A tyrosine sits beside a proline at one edge of a largely helical site on ATP synthase subunit delta from Spirochaetota, the target of a 63-residue minibinder. Next to it lies a greasy patch bordered by charged and polar side chains. Every structure and outcome described here was computed, and none comes from a binding measurement.

The target sequence, possibly just one domain of the protein: MSVKLASRYAAALYQAAEEKKALKEVRHDMKKIGKLAGIRQISAYCKRTGLTIKNSEEFINQAFIPYIGNLTARTLQLLVQNGRLAVLPFLAEAYLRHEEKKSKTVRVLIEAAYKPDAGLRTLLAEKLIKRIGKKFFLEIRIIPELLGGIRISWQNRLIDLTLAERFRLFRIFLKSV

The starting binder: MPLSPEERRRAVVAALVAEFLSPDFPLGEILRSFSSPEERRRFAQRVLRLAEILYDAEEAERR

The predicted pose of the binder on its target:
């Protein structure tokens, strides 16, 4: 339960940090919190039953708040206000896992009959940003047999906009009538 | 029992602070990152208060 809640708080914090251009600052804060949560006495305190909101507030004010940025501090205050201090020992790991997943670069293979110009490459990158939702790297391969157009593939996905494929689909369409 | 409850509390809390601020602990790393003696003193006072909070919570559980 706490691990799943930690993932939700970490994702929200990451998104907020991204919007405020504070990803580097929040990463440093998460490393500090992770080191502190590795201390047995601190982790045990976070997992105690019967903690009041006031006790939890005093705890984070001594252990964390003065040493982290405002966005991270607000997140910890939210955990306490929601009675979820037990999530705190899992927060740093969840954040760093989320950050790693977001920063993974996807290889996108573009196959074309002739070299795409810079304008087309820019347009493709803009469209692919929405589709992939991650950083990606374009690899271009020239394959004259495609006759024209482009074929785009990444992971298990394929978009085939080649002239050869258009002829194939057109023939299928003519037979279906 | 050679130590009073108050003397024992003081001793254990002091040991926790020393452990937390040692080079082997993350709080010791944070302490060394401060350049101002005033900031170091304030940080050490917060670590002391933290150690008290942790000790008092564990003692309440033992009852």
């Amino acid at each position: 339960m706490s691990v799943k809640l930690a993932s939700r708080y970490a994702a929200a914090l990451y998104q907020a940090a991204e919007e405020k251009k504070a990803l580097k600052e929040v990463r440093h804060d998460m490393k500090k919190i992770g080191k502190l949560a590795g201390i047995r006495q601190i982790s045990a305190y976070c997992k105690r039953t019967g903690l009041t909101i006031k006790n939890s507030e005093e705890f984070i004010n001594q252990a964390f708040i003065p040493y982290i940025g405002n966005l991270t501090a607000r997140t910890l205050q939210l955990l306490v206000q929601n009675g979820r201090l037990a999530v705190l020992p899992f927060l740093a790991e969840a954040y760093l896992r989320h950050e790693e997943k977001k920063s993974k670069t996807v290889r996108v293979l573009i196959e074309a009959a002739y070299k795409p110009d810079a304008g087309l490459r820019t347009l493709l990158a803009e469209k692919l940003i929405k589709r992939i939702g991650k950083k990606f790297f374009l690899e271009i391969r020239i394959i004259p047999e495609l006759l024209g157009g482009i074929r785009i593939s990444w992971q298990n996905r394929l978009i085939d906009l080649t002239l050869a494929e258009r002829f194939r689909l057109f023939r299928i369409f003519l037979k279906s009538v | 029992m050679p130590l009073s409850p108050e003397e024992r509390r003081r001793a254990v809390v002091a040991a926790l602070v020393a452990e937390f601020l040692s080079p082997d602990f993350p709080l010791g790393e944070i302490l060394r990152s401060f350049s101002s003696p005033e900031e170091r003193r304030r940080f050490a006072q917060r670590v002391l208060r933290l150690a008290e909070i942790l000790y008092d919570a564990e003692e309440a559980e033992r009852r």

That tyrosine is the target's Y67, and the greasy patch includes its L36, I39, I42, F59 and A63. The binder met this surface with three helices and a loop. Each design added mutations to the baseline, meaning the best binder so far, and was compared with it.

The first design, L27M with F43V, was predicted to bind much more tightly. In helix 2, L27 had touched the target's L36, while the longer, flexible methionine also reached A63 and Y67. In helix 3, the small valine gave up most of F43's contact with target Y67. Better coverage of the greasy patch may explain the gain, though neither mutation was tested alone. Both entered the baseline.

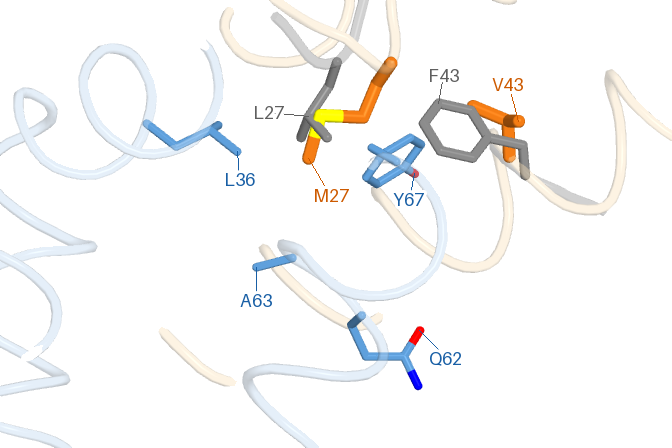
L27M and F43V near target L36, Q62, A63 and Y67, with old side chains in gray, new ones in orange and target residues in blue. Dashes in these pictures mark polar contacts in a single prediction; some don't hold up in repeat predictions, and the text doesn't count them.

With F25N and R49T, computed binding went up again. The loop residue F25 had lain against the target's K35, L36 and I39, whereas asparagine only grazed I39. Threonine in helix 3 kept R49's contact with target Q62 but lost its salt bridge to target E58. Elsewhere, binder E19 gained a hydrogen bond to target Q41. The local losses make this gain hard to explain, but both mutations were carried forward.

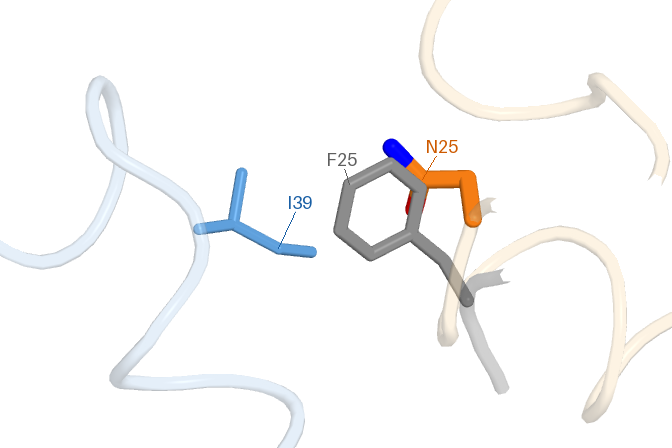
F25N beside target I39.

I30W with E58W was expected to hurt badly, and the complex could not be modelled reliably. I30, in helix 2, had nestled against the target's K32, L36 and Y67, where tryptophan may be too bulky. The binder's E58, in helix 3, had only brushed target R48. The baseline stood.

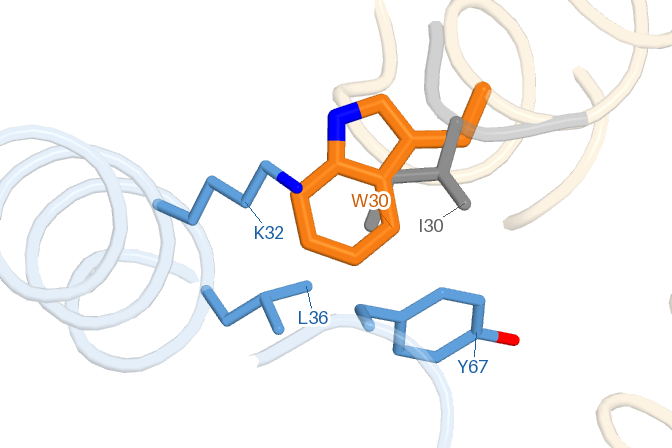
I30W with target K32, L36 and Y67.

Three helix 3 mutations, L50K, I53L and L54I, were predicted to be very harmful, leaving no trustworthy binding pose. L50 had rested on the target's F59 and A63, I53 on its Y45 and E58, and L54 on its Q41 and Y45. Burying a charged lysine on nonpolar surface is the likeliest problem, although the other two changes in shape could have contributed. None was kept.

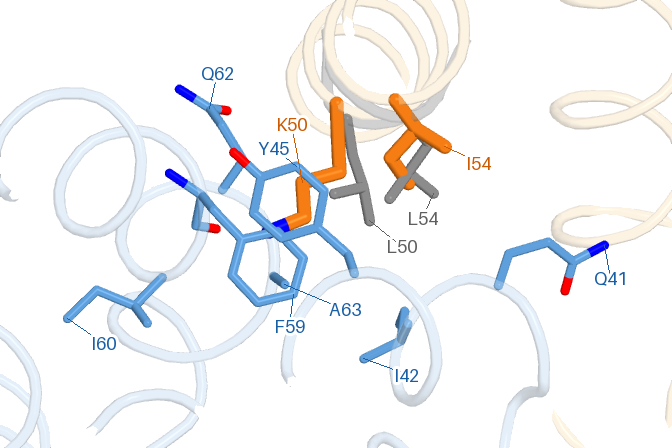
L54I and L50K among target residues including Q41, Y45, F59 and A63.

The design with M27Y, T49R and R63Q was predicted to bind far more tightly. M27 had by then been touching just the target's L36. Tyrosine spread across L36, I39, I42, A63 and Y67, and formed a hydrogen bond to the target backbone at A63. A broad ring with a polar tip suits a greasy surface with a backbone partner within reach. R49 restored the salt bridge to target E58, while position 63, in the binder's tail, made no lasting contact before or after. The tyrosine and arginine plausibly shared the credit, and all three mutations joined the baseline.

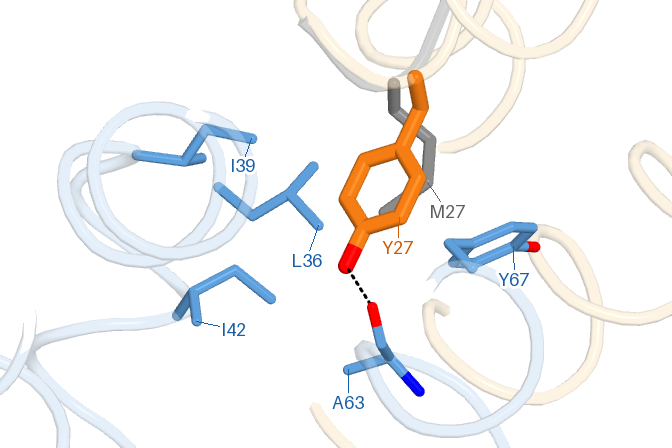
M27Y against target L36, I39, I42, A63 and Y67.

Computed binding fell sharply with F20W, N25W and L50F. In helix 1, W20 kept F20's contacts with the target's I39 and Q41. W25 leaned on I39 more than asparagine had, and F50 added target Q62 to leucine's partners, I42, F59 and A63. Binder L16 and P26, however, lost touch with target Q41 and I39, respectively. Three larger side chains may have disturbed the fit, and the design was dropped.

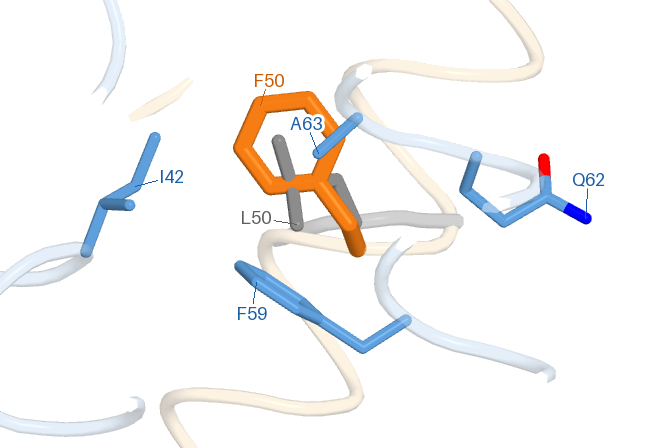
L50F with target I42, F59, Q62 and A63.

F20Y and E29Q were predicted to be harmless, with no real gain. Y20 stayed against the target's I39 and made a hydrogen bond to Q41, where phenylalanine had simply rested. In helix 2, glutamine lost E29's salt bridge to target K35. The effects may have cancelled, or both may have been small. The baseline did not change.

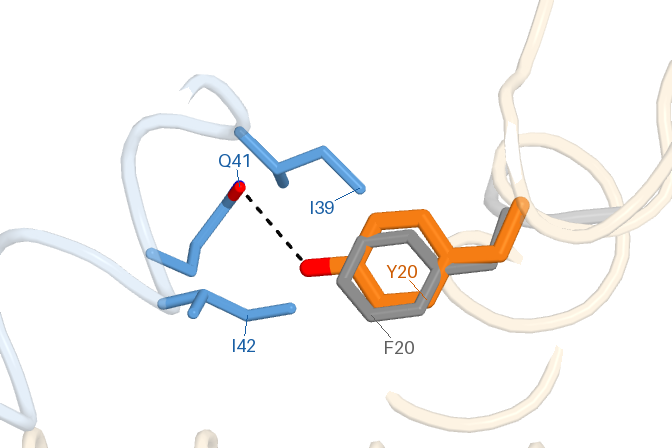
F20Y near target I39, Q41 and I42.

P26A with E58Y also left computed binding about level. At the start of helix 2, proline had touched the target's K35 and I39, and alanine touched K35 and L36 instead. Tyrosine at binder position 58 skimmed target R48, just as glutamate had. Neither original side chain seemed essential, but the mutations were not adopted.

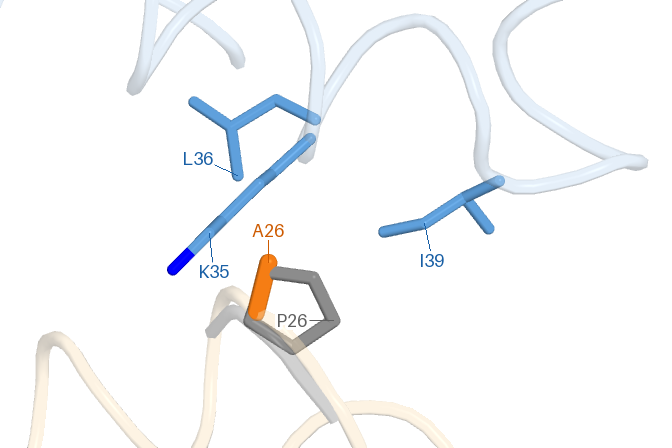
P26A beside target K35, L36 and I39.

Together, L16H, F20M and L54F were expected neither to help nor to hurt. In helix 1, histidine added a hydrogen bond to L16's contact with target Q41, while M20 kept Q41 but lost I39. F54 extended from the target's Q41 and Y45 to I42 and F59, as binder L50 lost I42 and I53 lost F59. The larger ring seems to have taken over its neighbors' contacts, and the baseline stayed.

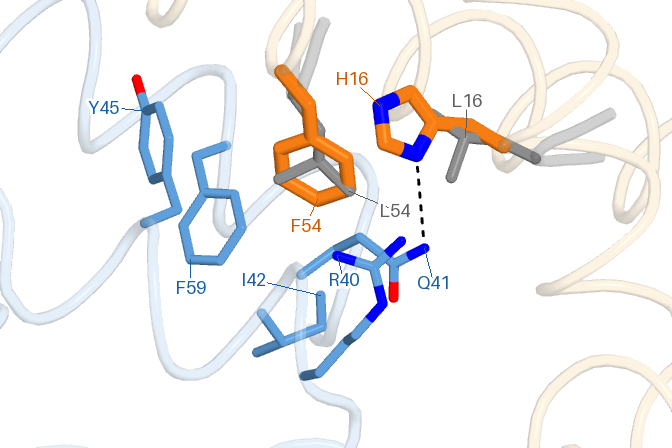
L54F and L16H with target R40, Q41, I42, Y45 and F59.

The design carrying I30M, R46Y and A57P was predicted to bind much more weakly, and its placement on the target was uncertain. I30 had contacted the target's L36 and Y67, and R46, in helix 3, its P66. Farther along that helix, A57 had sat against target Y45 and R48, with a backbone hydrogen bond to R48. Proline tends to break helices and is a natural suspect, though it was not isolated. All three were discarded.

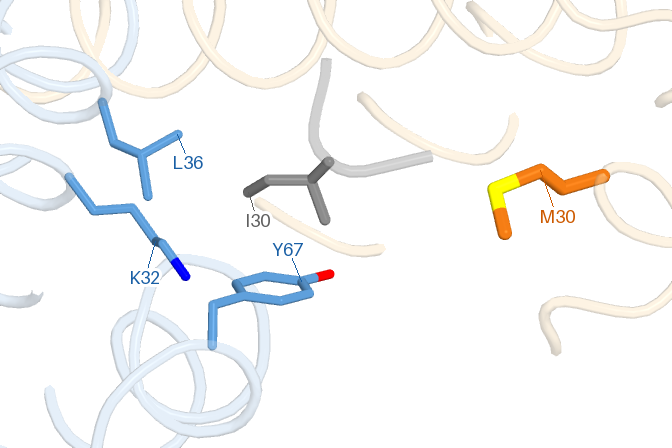
I30M near target K32, L36 and Y67.

I30A with L50F was predicted to be harmful. Alanine lost isoleucine's contact with the target's L36 and scarcely reached Y67. F50 again added target Q62 to leucine's contacts. Lost nonpolar packing at position 30, crowding at 50, or both could account for the decline, and neither mutation was kept.

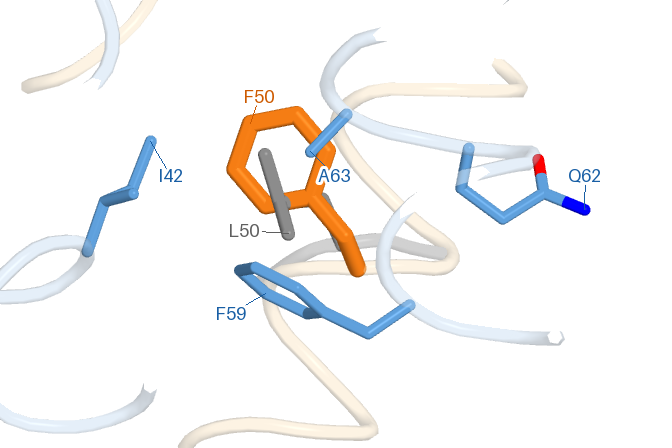
L50F against target I42, F59, Q62 and A63.

Computed binding went down steeply with F20I and R49P. Isoleucine made no persistent target contact, giving up F20's hold on I39 and Q41. Proline still touched target Q62, but it removed the salt bridge to target E58 and probably strained helix 3. Since an earlier design had improved without that bridge, its loss is unlikely to be the whole story. The baseline was retained.

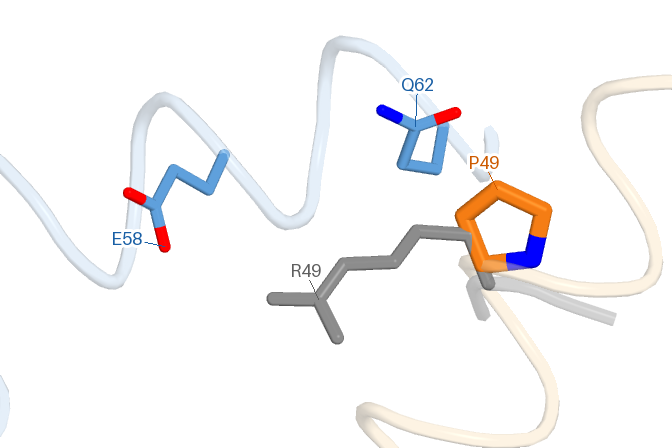
R49P with target E58 and Q62.

N25Y, Y27F and L50D were expected to hurt greatly, and no convincing complex emerged. Position 25, which had only brushed target I39, received a large ring. Position 27 lost the hydroxyl available for bonding to the target backbone at A63. Perhaps most costly, aspartate put a charge where L50 had met the target's I42, F59 and A63. This design was set aside too.

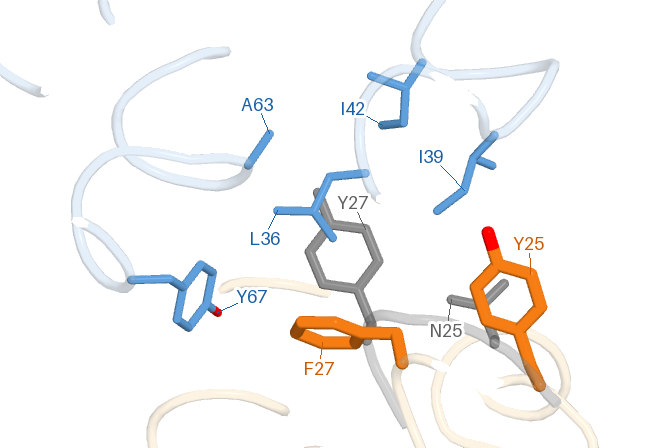
Y27F and N25Y near target L36, I39, I42, A63 and Y67.

The pair E19I and L50V was predicted to be harmless. E19, in helix 1, had been in marginal contact with target Q41, and isoleucine found no regular partner. V50 kept the target's A63 and picked up Q62, while losing I42 and F59. A smaller nonpolar residue was apparently acceptable here, but it did not displace the baseline.

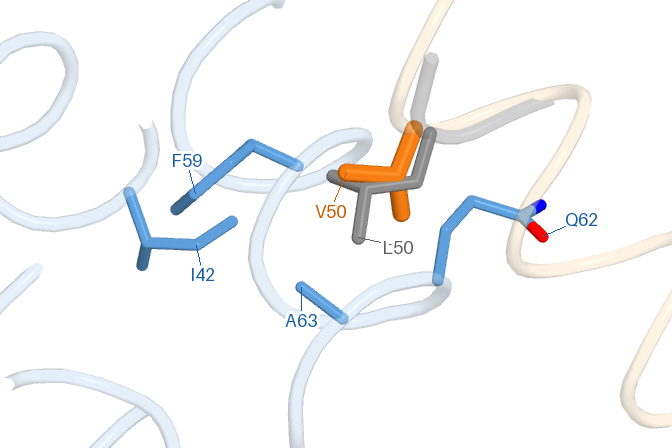
L50V among target I42, F59, Q62 and A63.

With Y27G and E61L, the binder was predicted to bind far more weakly. Glycine erased the ring's broad contact and its hydrogen bond, leaving only glancing contact with the target's K35, L36 and I39. Near the end of helix 3, leucine still touched target R48 but could not replace E61's salt bridge to it. The emptied space at position 27 was probably the larger cost. Both mutations were rejected.

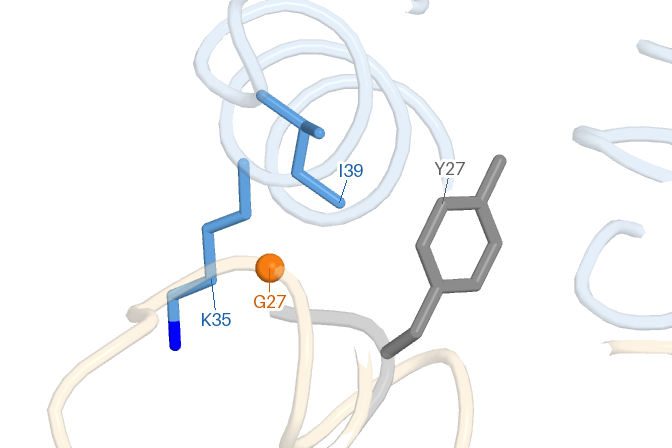
Y27G beside target K35 and I39.

F20L, R49E and A57L were predicted to be strongly harmful, with no dependable model of the complex. Leucine replaced the ring that had covered target I39 and Q41. Glutamate at 49 would face the target's E58, turning attraction into repulsion, and L57 may have been too large for alanine's place against target Y45 and R48. The baseline held.

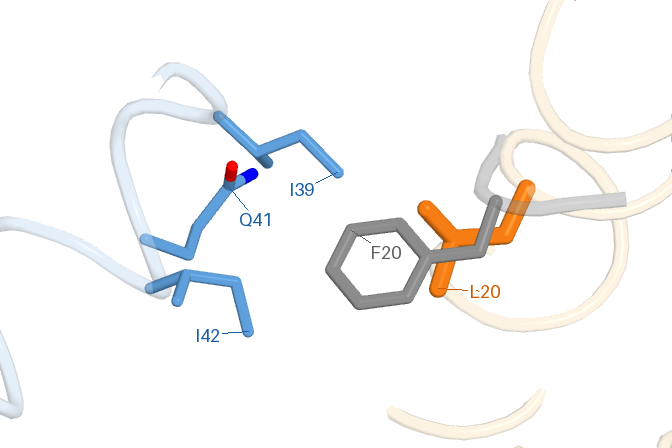
F20L near target I39, Q41 and I42.

Computed binding dropped a long way with N25D, P26E and E58W. D25 still grazed target I39, and E26 kept proline's contact with K35 but lost I39. Binder W58 remained at the fringe of target R48. In helix 1, L16 and F20 both lost their target contacts. Adjacent negative charges beside the greasy patch may have shifted the binder, and the mutations were not kept.

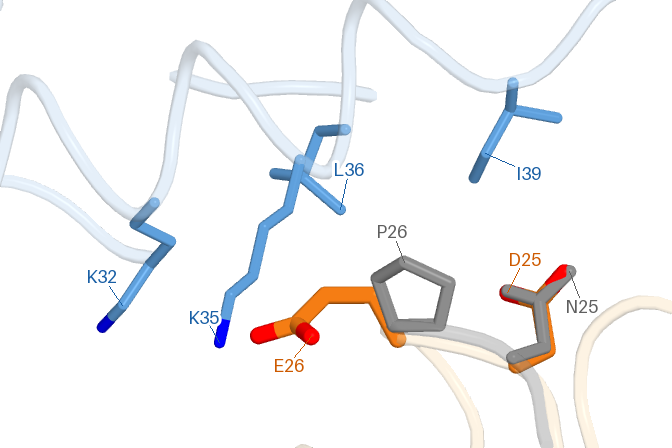
P26E and N25D with target K32, K35, L36 and I39.

E29Q with L54D was expected to hurt severely, and the binder had no well-defined place on the target. Glutamine removed the charge that paired with target K35, a loss tolerated earlier alongside F20Y. Suspicion therefore falls on aspartate, which is short, charged and a poor substitute for leucine against the target's Q41 and Y45. The baseline remained as it was.

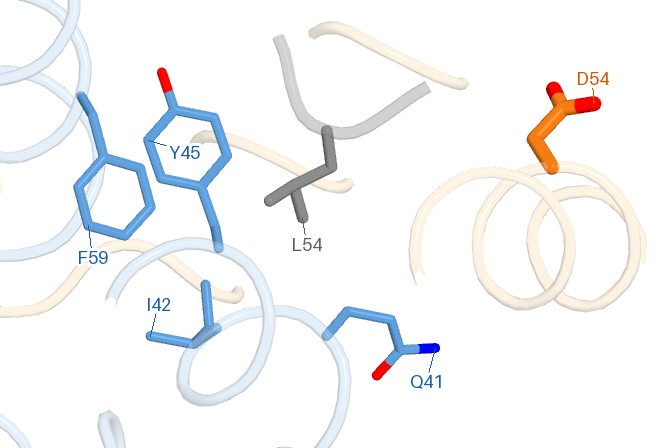
L54D among target Q41, I42, Y45 and F59.

The best design overall was the one that introduced Y27. It differed from the start by F25N, L27Y, F43V and R63Q, and was predicted to bind much more tightly, with a confidently modelled interface.

Its sequence: MPLSPEERRRAVVAALVAEFLSPDNPYGEILRSFSSPEERRRVAQRVLRLAEILYDAEEAERQ

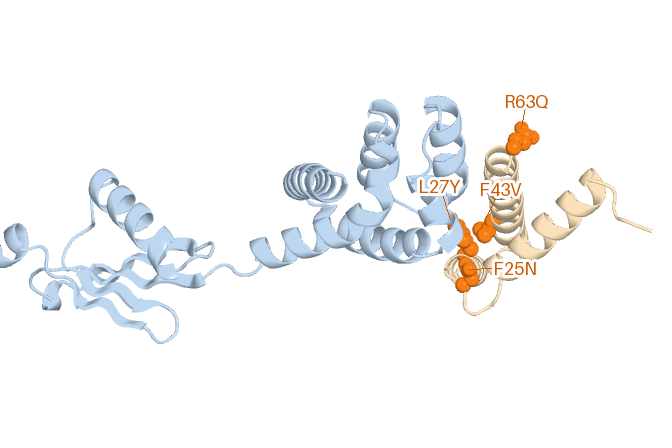
The final complex, with the target in pale blue, the binder in pale orange and side chains that differ from the start as orange spheres.

The predictions favor a binder that covers this target's greasy patch with well-fitted nonpolar side chains, though mutations always came in groups and individual roles are inferred. Helix 2 did best with tyrosine at 27, spanning the patch and bonding to the backbone of target A63, and isoleucine at 30 against target L36 and Y67. In helix 3, they favor leucine or valine at 50, isoleucine at 53, leucine or phenylalanine at 54, and a small alanine at 57 beside target Y45. In helix 1, phenylalanine, tyrosine or methionine at 20 suited the surface around target Q41.

At the rim, the favored design paired binder R49 with target E58, E61 with target R48 and E29 with target K35, although the last of these looked dispensable. The predictions argue against charges at 50 or 54, acidic residues at 49 or at 25 and 26 together, prolines in helix 3, several bulky replacements at once, and stripping away the side chain at 27 or 30.